# An ArsR-Type HTH Domain and Its Minibinder: Interface Questions, Worked Through

The target is an HTH arsR-type domain-containing protein from Actinomycetota.

Target sequence: MARPATVTDEPVALSDRELVARVFRTLGEARRLSIVEMLLERGEMSQSDLFRELGIPQSRASEHLQCLVWCGFLEVERRGKRLHYRIADPRTKTLLHLAYQFLRENQAAIGSCRTLDALPD

Starting binder, 83 residues: GSAADARYNRIYRRLARELRRFMDENGVSPEHRKKAMKNLKNPFTFLFFGQSDDDDDDGAGYTDEDARRLMRHMRQFVRILMQ

In silico complex, binder last:
Amino acid sequence: MARPATVTDEPVALSDRELVARVFRTLGEARRLSIVEMLLERGEMSQSDLFRELGIPQSRASEHLQCLVWCGFLEVERRGKRLHYRIADPRTKTLLHLAYQFLRENQAAIGSCRTLDALPD
Amino acid sequence: GSAADARYNRIYRRLARELRRFMDENGVSPEHRKKAMKNLKNPFTFLFFGQSDDDDDDGAGYTDEDARRLMRHMRQFVRILMQ
Repeated sequence: MARPATVTDEPVALSDRELVARVFRTLGEARRLSIVEMLLERGEMSQSDLFRELGIPQSRASEHLQCLVWCGFLEVERRGKRLHYRIADPRTKTLLHLAYQFLRENQAAIGSCRTLDALPD
Repeated sequence: GSAADARYNRIYRRLARELRRFMDENGVSPEHRKKAMKNLKNPFTFLFFGQSDDDDDDGAGYTDEDARRLMRHMRQFVRILMQ
């Protein structure tokens, strides 16, 4: 059986610009943004409540949670046999607040930008 | 249960030792070591307990592949801290 030729532990050098782009890409996905907003509003939620509120297949919801946890947006804590999530970094609230302030002045432009329609989320 | 917690702690200690060894080999500063160690537990807890919608998840689904994925993540985390 052929061995996988592309699986490596090769280092990936990433510029600050590339890292900042990753920050925006993480929050620029509708389900991940929804998770973050729910947690900012409610403070803390169990995993089963998050899955219920999202209303998408569990495997997809789990992938979004992993991304948010591994990127440092969420902290996870086991309480009894259940996992609970909260915002890990209070600067997340500030970032979203500024984004909504920008949207308030630019809603029509953002909504009509056909270039964004052609780009993946 | 207490068996799942014991397995969680045993695996966590092993991963922590591996990460420390990697950082020793790469001359990582005390400040960066502290940050890396603080950032191991959160992703591990998700991998061990969070991959199922089952409220009674005991970590039985956690695999050696998950461990390899986490260690690749943590090694890259350390390399970025050092760049």

Nothing here has been measured in a laboratory: every structure, contact and effect is computed.

## Helix 2 of the binder

Asn42 and Phe49 both sit on the binder's helix 2. What happens with phenylalanine in place of Asn42 and glutamine in place of Phe49?

The predicted effect is strongly negative, and the parent stays as it was. In the parent, the Asn42 side chain hydrogen-bonds to the backbone of the target's Leu74 and Val76 and packs on Glu75, while Phe49 packs on the target's Arg78 and Leu83. The variant has no reliable modelled placement, so its new contacts cannot be read. One likely factor is that phenylalanine's side chain cannot form the hydrogen bonds that asparagine makes, but the pair does not show which edit does the harm.

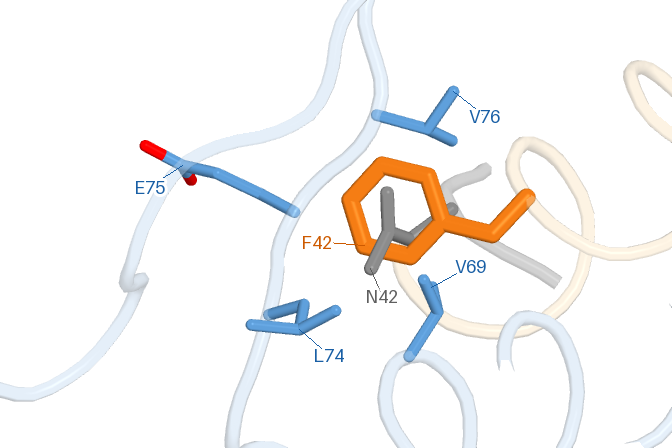
Phenylalanine in place of the binder's Asn42, with the old side chain in gray, the new one in orange and the target's Val69, Leu74, Glu75 and Val76 in blue. Each close-up shows one of several predicted models, with close polar atoms joined by dashes; only those that persist from model to model count as bonds in the text.

Phe46 and Leu47 are neighbors on helix 2. What if they trade identities, with leucine in place of Phe46 and phenylalanine in place of Leu47?

This variant is far less likely to bind, by the model, and is set aside. The parent's Phe46 packs on the target's Ser62, Leu65, Gln66, Val69 and Tyr85, and its Leu47 packs on the target's Trp70. The swap keeps both side chains hydrophobic, yet the model again finds no dependable pose. Presumably size matters: leucine is smaller than the ring it replaces, and phenylalanine is bulkier than the leucine.

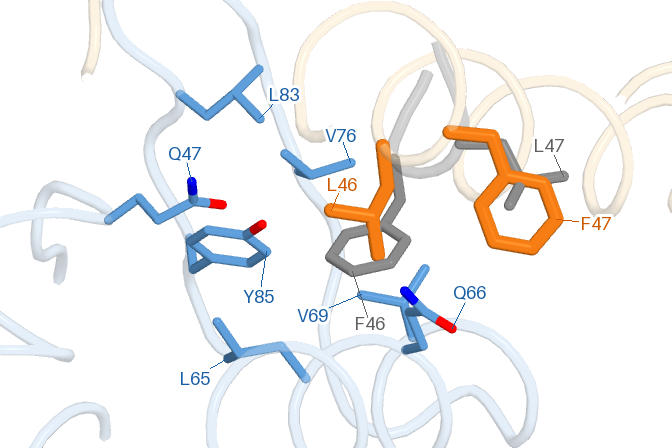
Leucine in place of the binder's Phe46 and phenylalanine in place of Leu47, near the target's Gln47, Leu65, Gln66, Val69, Val76, Leu83 and Tyr85.

## The loop after helix 2

Asp53 and Asp54 lie in an acidic loop of the binder. What do glycine in place of Asp53 and glutamate in place of Asp54 do?

There is a predicted gain, and both edits pass into the parent. The contacts do not explain it. Asp53 packs on the target's Phe51 and Gln58, whereas Gly53 only grazes them and Gln47. Asp54 has no steady contact, and Glu54 makes just slight ones with the target's Gln47 and Gln58. Two backbone hydrogen bonds from neighboring Gln51 and Ser52 also disappear. The gain belongs to the pair, since neither edit is tested alone.

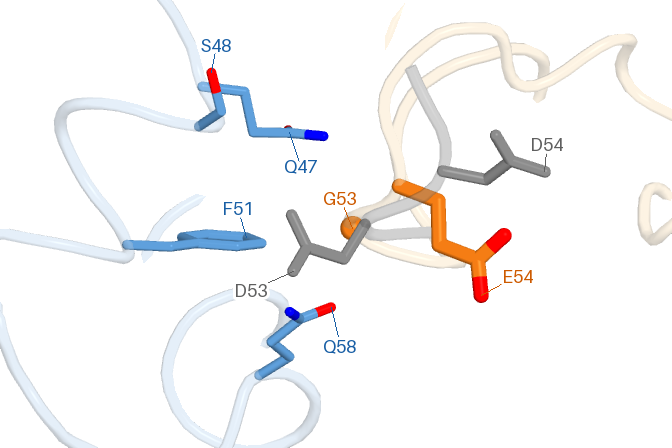
Glycine in place of the binder's Asp53 and glutamate in place of Asp54, with the target's Gln47, Ser48, Phe51 and Gln58.

## Helix 2 again

Phe49 is near the end of helix 2. What does glutamine do there as the only edit?

The modelled interaction gets much weaker, so Phe49 remains. Gln49 still packs on the target's Arg78 and Leu83, and it even adds a hydrogen bond to Arg78. Elsewhere, Asp55 loses a hydrogen bond to the target's Ser48, and Asp56 no longer packs on Lys81. A plausible reading is that a polar chain is a poor substitute for an aromatic ring beside Leu83, and that one added hydrogen bond does not make up for it.

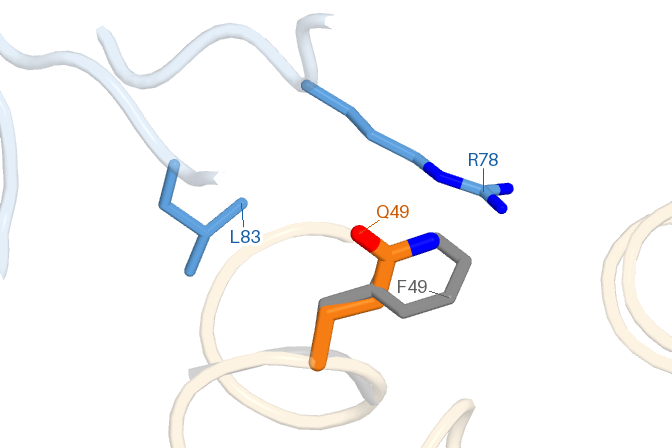
Glutamine in place of the binder's Phe49, beside the target's Arg78 and Leu83.

Would tyrosine in place of Phe49 fare differently, combined with alanine in place of Pro43, earlier on the same helix?

By the model, this variant is more likely to bind than the parent, and it becomes the new parent. Tyr49 keeps the packing on the target's Arg78 and Leu83 and adds a hydrogen bond to Arg78. Ala43 still packs on Trp70 and gains a backbone hydrogen bond to it, while the binder's Lys38 forms a salt bridge with the target's Glu75. Tyrosine probably helps by keeping the ring while adding a polar group, though the two edits share the credit.

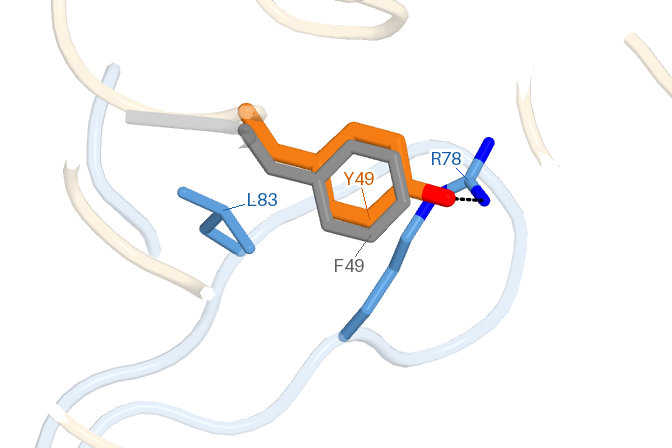
Tyrosine in place of the binder's Phe49, with the target's Arg78 and Leu83.

Lys38 and Phe46 are also on helix 2. What follows from leucine in place of Lys38 and methionine in place of Phe46?

A predicted loss follows, and neither edit is kept. Lys38's salt bridge with the target's Glu75 is gone, as Leu38 touches nothing steadily. Met46 packs on the same five target residues as Phe46 did. Asn42 also drops its hydrogen bond to the backbone of Leu74. The missing charge pair is a reasonable suspect, because leucine cannot answer Glu75's negative charge, but methionine's share remains unknown.

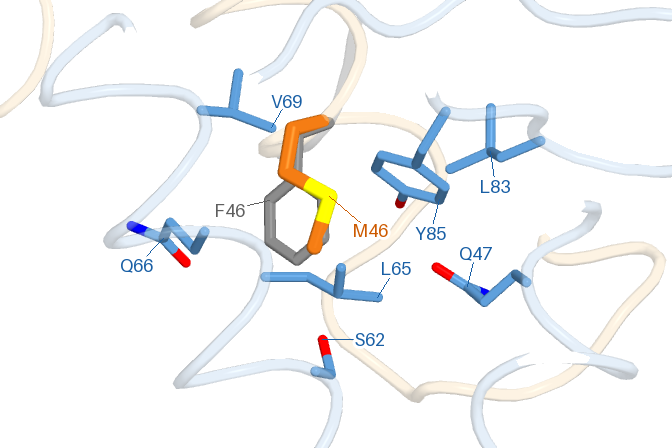
Methionine in place of the binder's Phe46, near the target's Gln47, Ser62, Leu65, Gln66, Val69, Leu83 and Tyr85.

What if position 43 grows and position 49 shrinks, with methionine in place of Ala43 and alanine in place of Tyr49?

The predicted effect is negative, and large; the parent is unchanged. Met43 still packs on the target's Trp70 but without the backbone hydrogen bond. Ala49 reaches only Leu83, losing both the packing and the hydrogen bond at Arg78. The binder's Tyr8 and Phe48 now pack on Arg78, while Asp55 loses its contacts with Arg82. Alanine is likely too small to replace the tyrosine ring, although the Met43 edit may contribute.

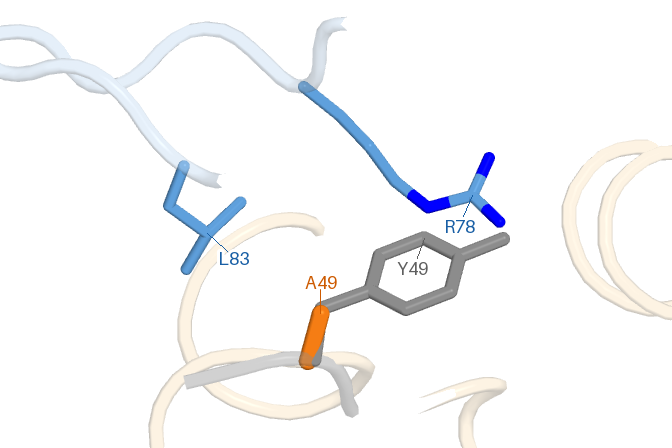
Alanine in place of the binder's Tyr49, with the target's Arg78 and Leu83.

## Helix 3 and the chain's end

Gly27 is in the loop between helices 1 and 2, and Met82 is near the end of helix 3. Does proline in place of Gly27, with isoleucine in place of Met82, alter the prediction?

Hardly at all: the modelled interaction is about as strong as before, and the parent stands. Neither position has a steady target contact before or after the edits, which fits the flat result. Small shifts occur nearby, such as Ile80 packing on the target's Leu14 instead of Leu19.

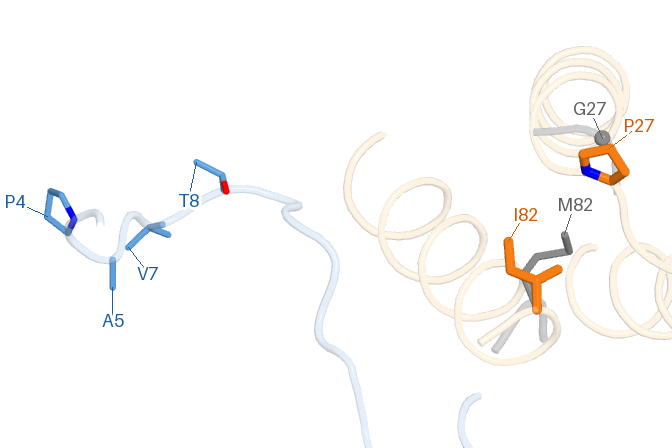
Isoleucine in place of the binder's Met82 and proline in place of Gly27, with the target's Pro4, Ala5, Val7 and Thr8.

Ile80 is on helix 3, and Gln83 is the binder's last residue. What if glutamate takes the place of both?

The variant is less likely to bind, by the model, and is not adopted. Ile80 packs on the target's Leu19; Glu80 gives that up, packing on Ala13 and hydrogen-bonding to the backbone of Leu14. Gln83 loses its own hydrogen bond to the Leu14 backbone, and Glu83 packs on Ala13 instead. Charged side chains probably suit this largely hydrophobic patch poorly, but the two edits are not separated.

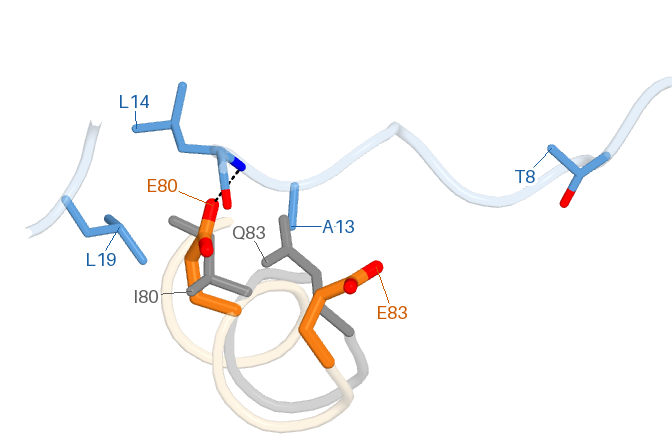
Glutamate in place of the binder's Ile80 and Gln83, with the target's Thr8, Ala13, Leu14 and Leu19.

## Between the loop and the helices

Glu25 ends helix 1, and Gly53 is in the acidic loop. What do tyrosine in place of Glu25 and alanine in place of Gly53 bring?

They bring a predicted loss, so Glu25 and Gly53 stay. Position 25 has no steady target contact with either residue. Ala53 packs on the target's Phe51 and Gln58, which Gly53 barely meets. Nearby, Ser52 gains a backbone hydrogen bond to Gln47 as Gln51 loses one to Ser62. These mixed changes do not account for the result.

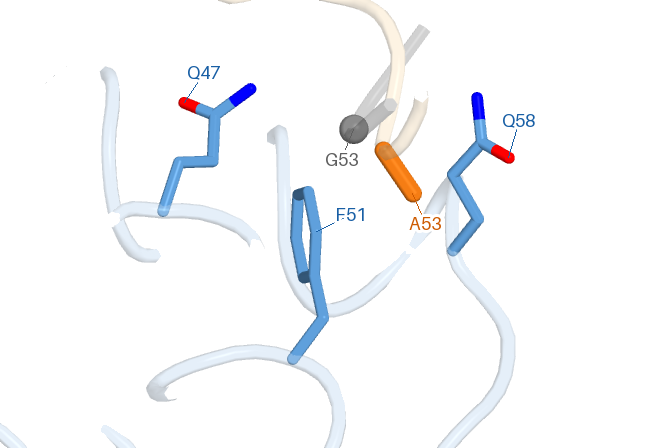
Alanine in place of the binder's Gly53, with the target's Gln47, Phe51 and Gln58.

What happens with glutamine in place of Leu47 on helix 2 and proline in place of Ile80 on helix 3?

The modelled interaction becomes far weaker, and the parent is retained. Leu47's packing on the target's Trp70 vanishes, as does Ile80's on Leu19. Hydrogen bonds from Asn42, Ala43 and Gln76 are lost as well. Polar glutamine is probably a poor partner for the tryptophan, and proline tends to disrupt helices; the pair leaves their shares open.

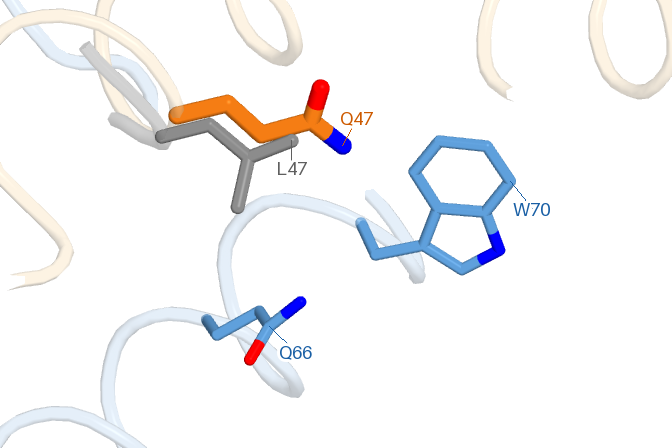
Glutamine in place of the binder's Leu47, with the target's Gln66 and Trp70.

Now consider larger side chains: leucine in place of Gly53 in the loop, and methionine in place of Ile80 on helix 3. What do they do?

The prediction stays roughly level, so the parent is not replaced. Leu53 packs on six target residues: Gln47, Phe51, Gln58, Ala61, Ser62 and Leu65. Met80 keeps Ile80's packing on Leu19, as one might expect of another hydrophobic side chain. The extra contact around Leu53 brings no predicted advantage, and the contacts do not say why.

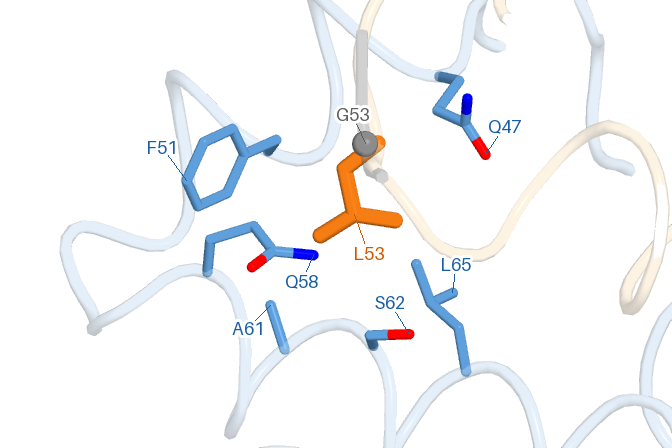
Leucine in place of the binder's Gly53, with the target's Gln47, Phe51, Gln58, Ala61, Ser62 and Leu65.

## Polar and charged positions around the interface

Asp5 is on helix 1. What does glutamate in its place, the same charge on a longer chain, do?

The model sees no real difference, and Asp5 is kept. Asp5 forms a salt bridge with the target's Arg78; Glu5 has no steady contact. That salt bridge therefore seems to add little to the prediction, perhaps because Tyr49 still engages Arg78.

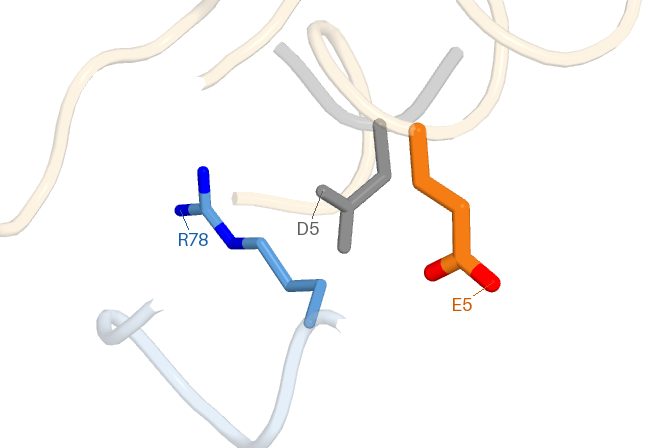
Glutamate in place of the binder's Asp5, with the target's Arg78.

Arg79 is on helix 3. What does tyrosine do there on its own?

It yields a predicted gain, and Tyr79 joins the parent. Arg79 makes only a slight contact with the target's Glu10, whereas Tyr79 packs on Pro11, Val12 and Ala13. Ile80 also comes to pack on Leu14. An aromatic ring likely suits these nonpolar neighbors better than a charged chain does.

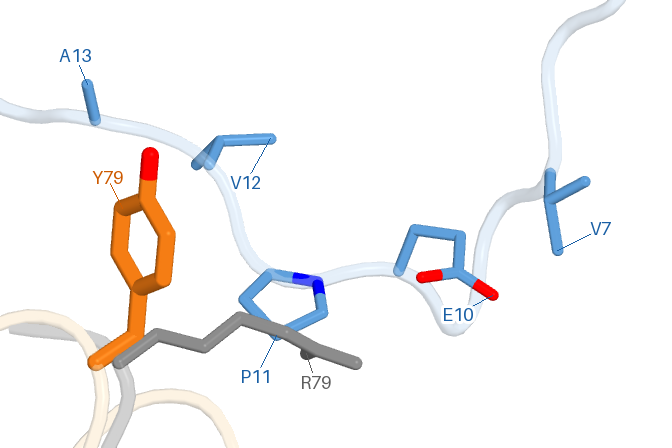
Tyrosine in place of the binder's Arg79, with the target's Val7, Glu10, Pro11, Val12 and Ala13.

What comes of leucine in place of Ala43 on helix 2 and tyrosine in place of Asp55 in the loop?

The variant is predicted to bind less well, and both edits are dropped. Leu43 packs on the target's Val69 and Trp70 but loses Ala43's backbone hydrogen bond to Trp70. Tyr55 still packs on Arg82, without Asp55's salt bridge to it or hydrogen bond to Ser48. Losing a negative charge beside Arg82 is a likely cost, though Leu43 may matter too.

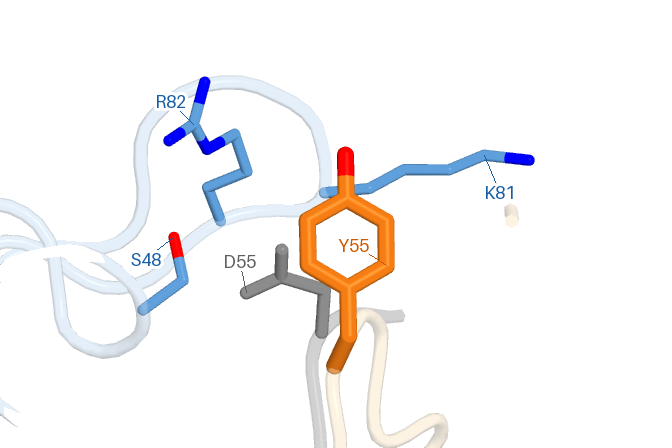
Tyrosine in place of the binder's Asp55, with the target's Ser48, Lys81 and Arg82.

What if aspartate replaces Asn42 on helix 2 while arginine replaces Glu54 in the loop?

The predicted strength is about unchanged, and the parent holds. Asp42 keeps a hydrogen bond to the Val76 backbone but loses the one to Leu74, and its negative charge sits near the target's Glu75. Arg54, like Glu54, makes only slight contacts. Asn39 gains a hydrogen bond to the Trp70 backbone, which may offset some of the loss.

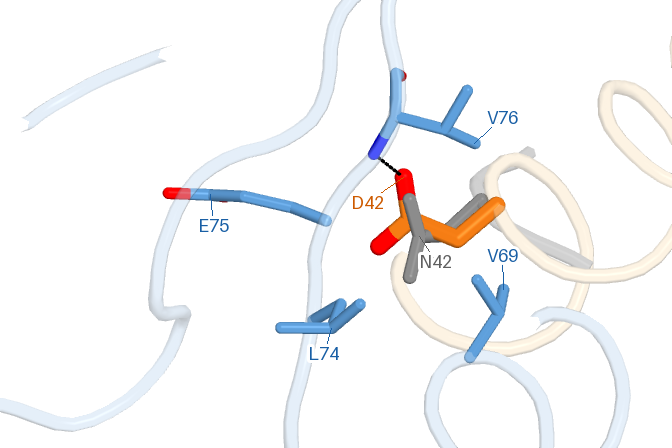
Aspartate in place of the binder's Asn42, with the target's Val69, Leu74, Glu75 and Val76.

## The best design

The overall best is the parent carrying Gly53, Glu54, Ala43, Tyr49 and Tyr79. It is predicted to bind far better than the starting design.

Best design: GSAADARYNRIYRRLARELRRFMDENGVSPEHRKKAMKNLKNAFTFLFYGQSGEDDDDGAGYTDEDARRLMRHMRQFVYILMQ

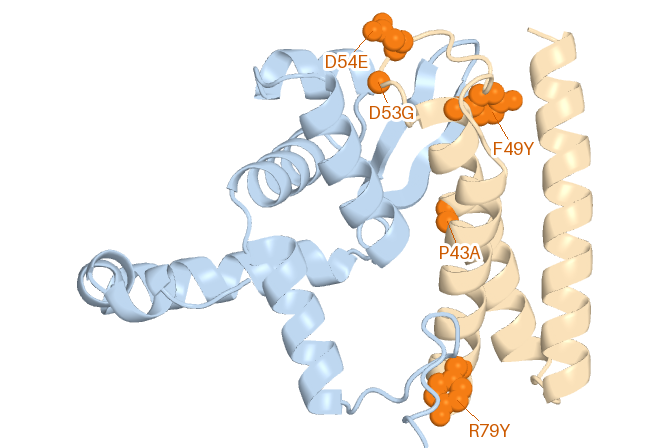
The whole final complex, with the target in pale blue, the binder in pale orange and the side chains that differ from the start as orange spheres.

## What this target wants from a binder

The predictions favor a helix 2 that is hydrophobic where it meets the target's Trp70 and the surface around Leu65 and Val69. Phe46 and Leu47 fill those roles, and every replacement tried there scores worse, though always alongside another edit. At position 43, small alanine belongs to an improved pair, while methionine and leucine appear only in weaker ones.

Position 49 calls for an aromatic side chain beside the target's Arg78 and Leu83. Glutamine alone is strongly unfavorable, and tyrosine appears in an improved pair. At position 42, a side chain able to hydrogen-bond to the target's strand backbone looks useful: asparagine serves, and aspartate is tolerated in its pair.

Charge should complement the target. Lys38 faces Glu75, and Asp55 and Asp56 face Arg82 and Lys81; the variants that remove Lys38 or Asp55 are predicted to be weaker, with a second edit present each time. Not every salt bridge counts equally, since losing Asp5's changes little.

On helix 3, tyrosine at position 79 is a clear predicted improvement against Pro11, Val12 and Ala13. Position 80 accepts isoleucine or methionine, while glutamate and proline there occur only in weaker pairs.

The predictions advise against polar or undersized replacements at position 49, and against assuming that more contact means stronger binding: filling position 53 with leucine gains nothing.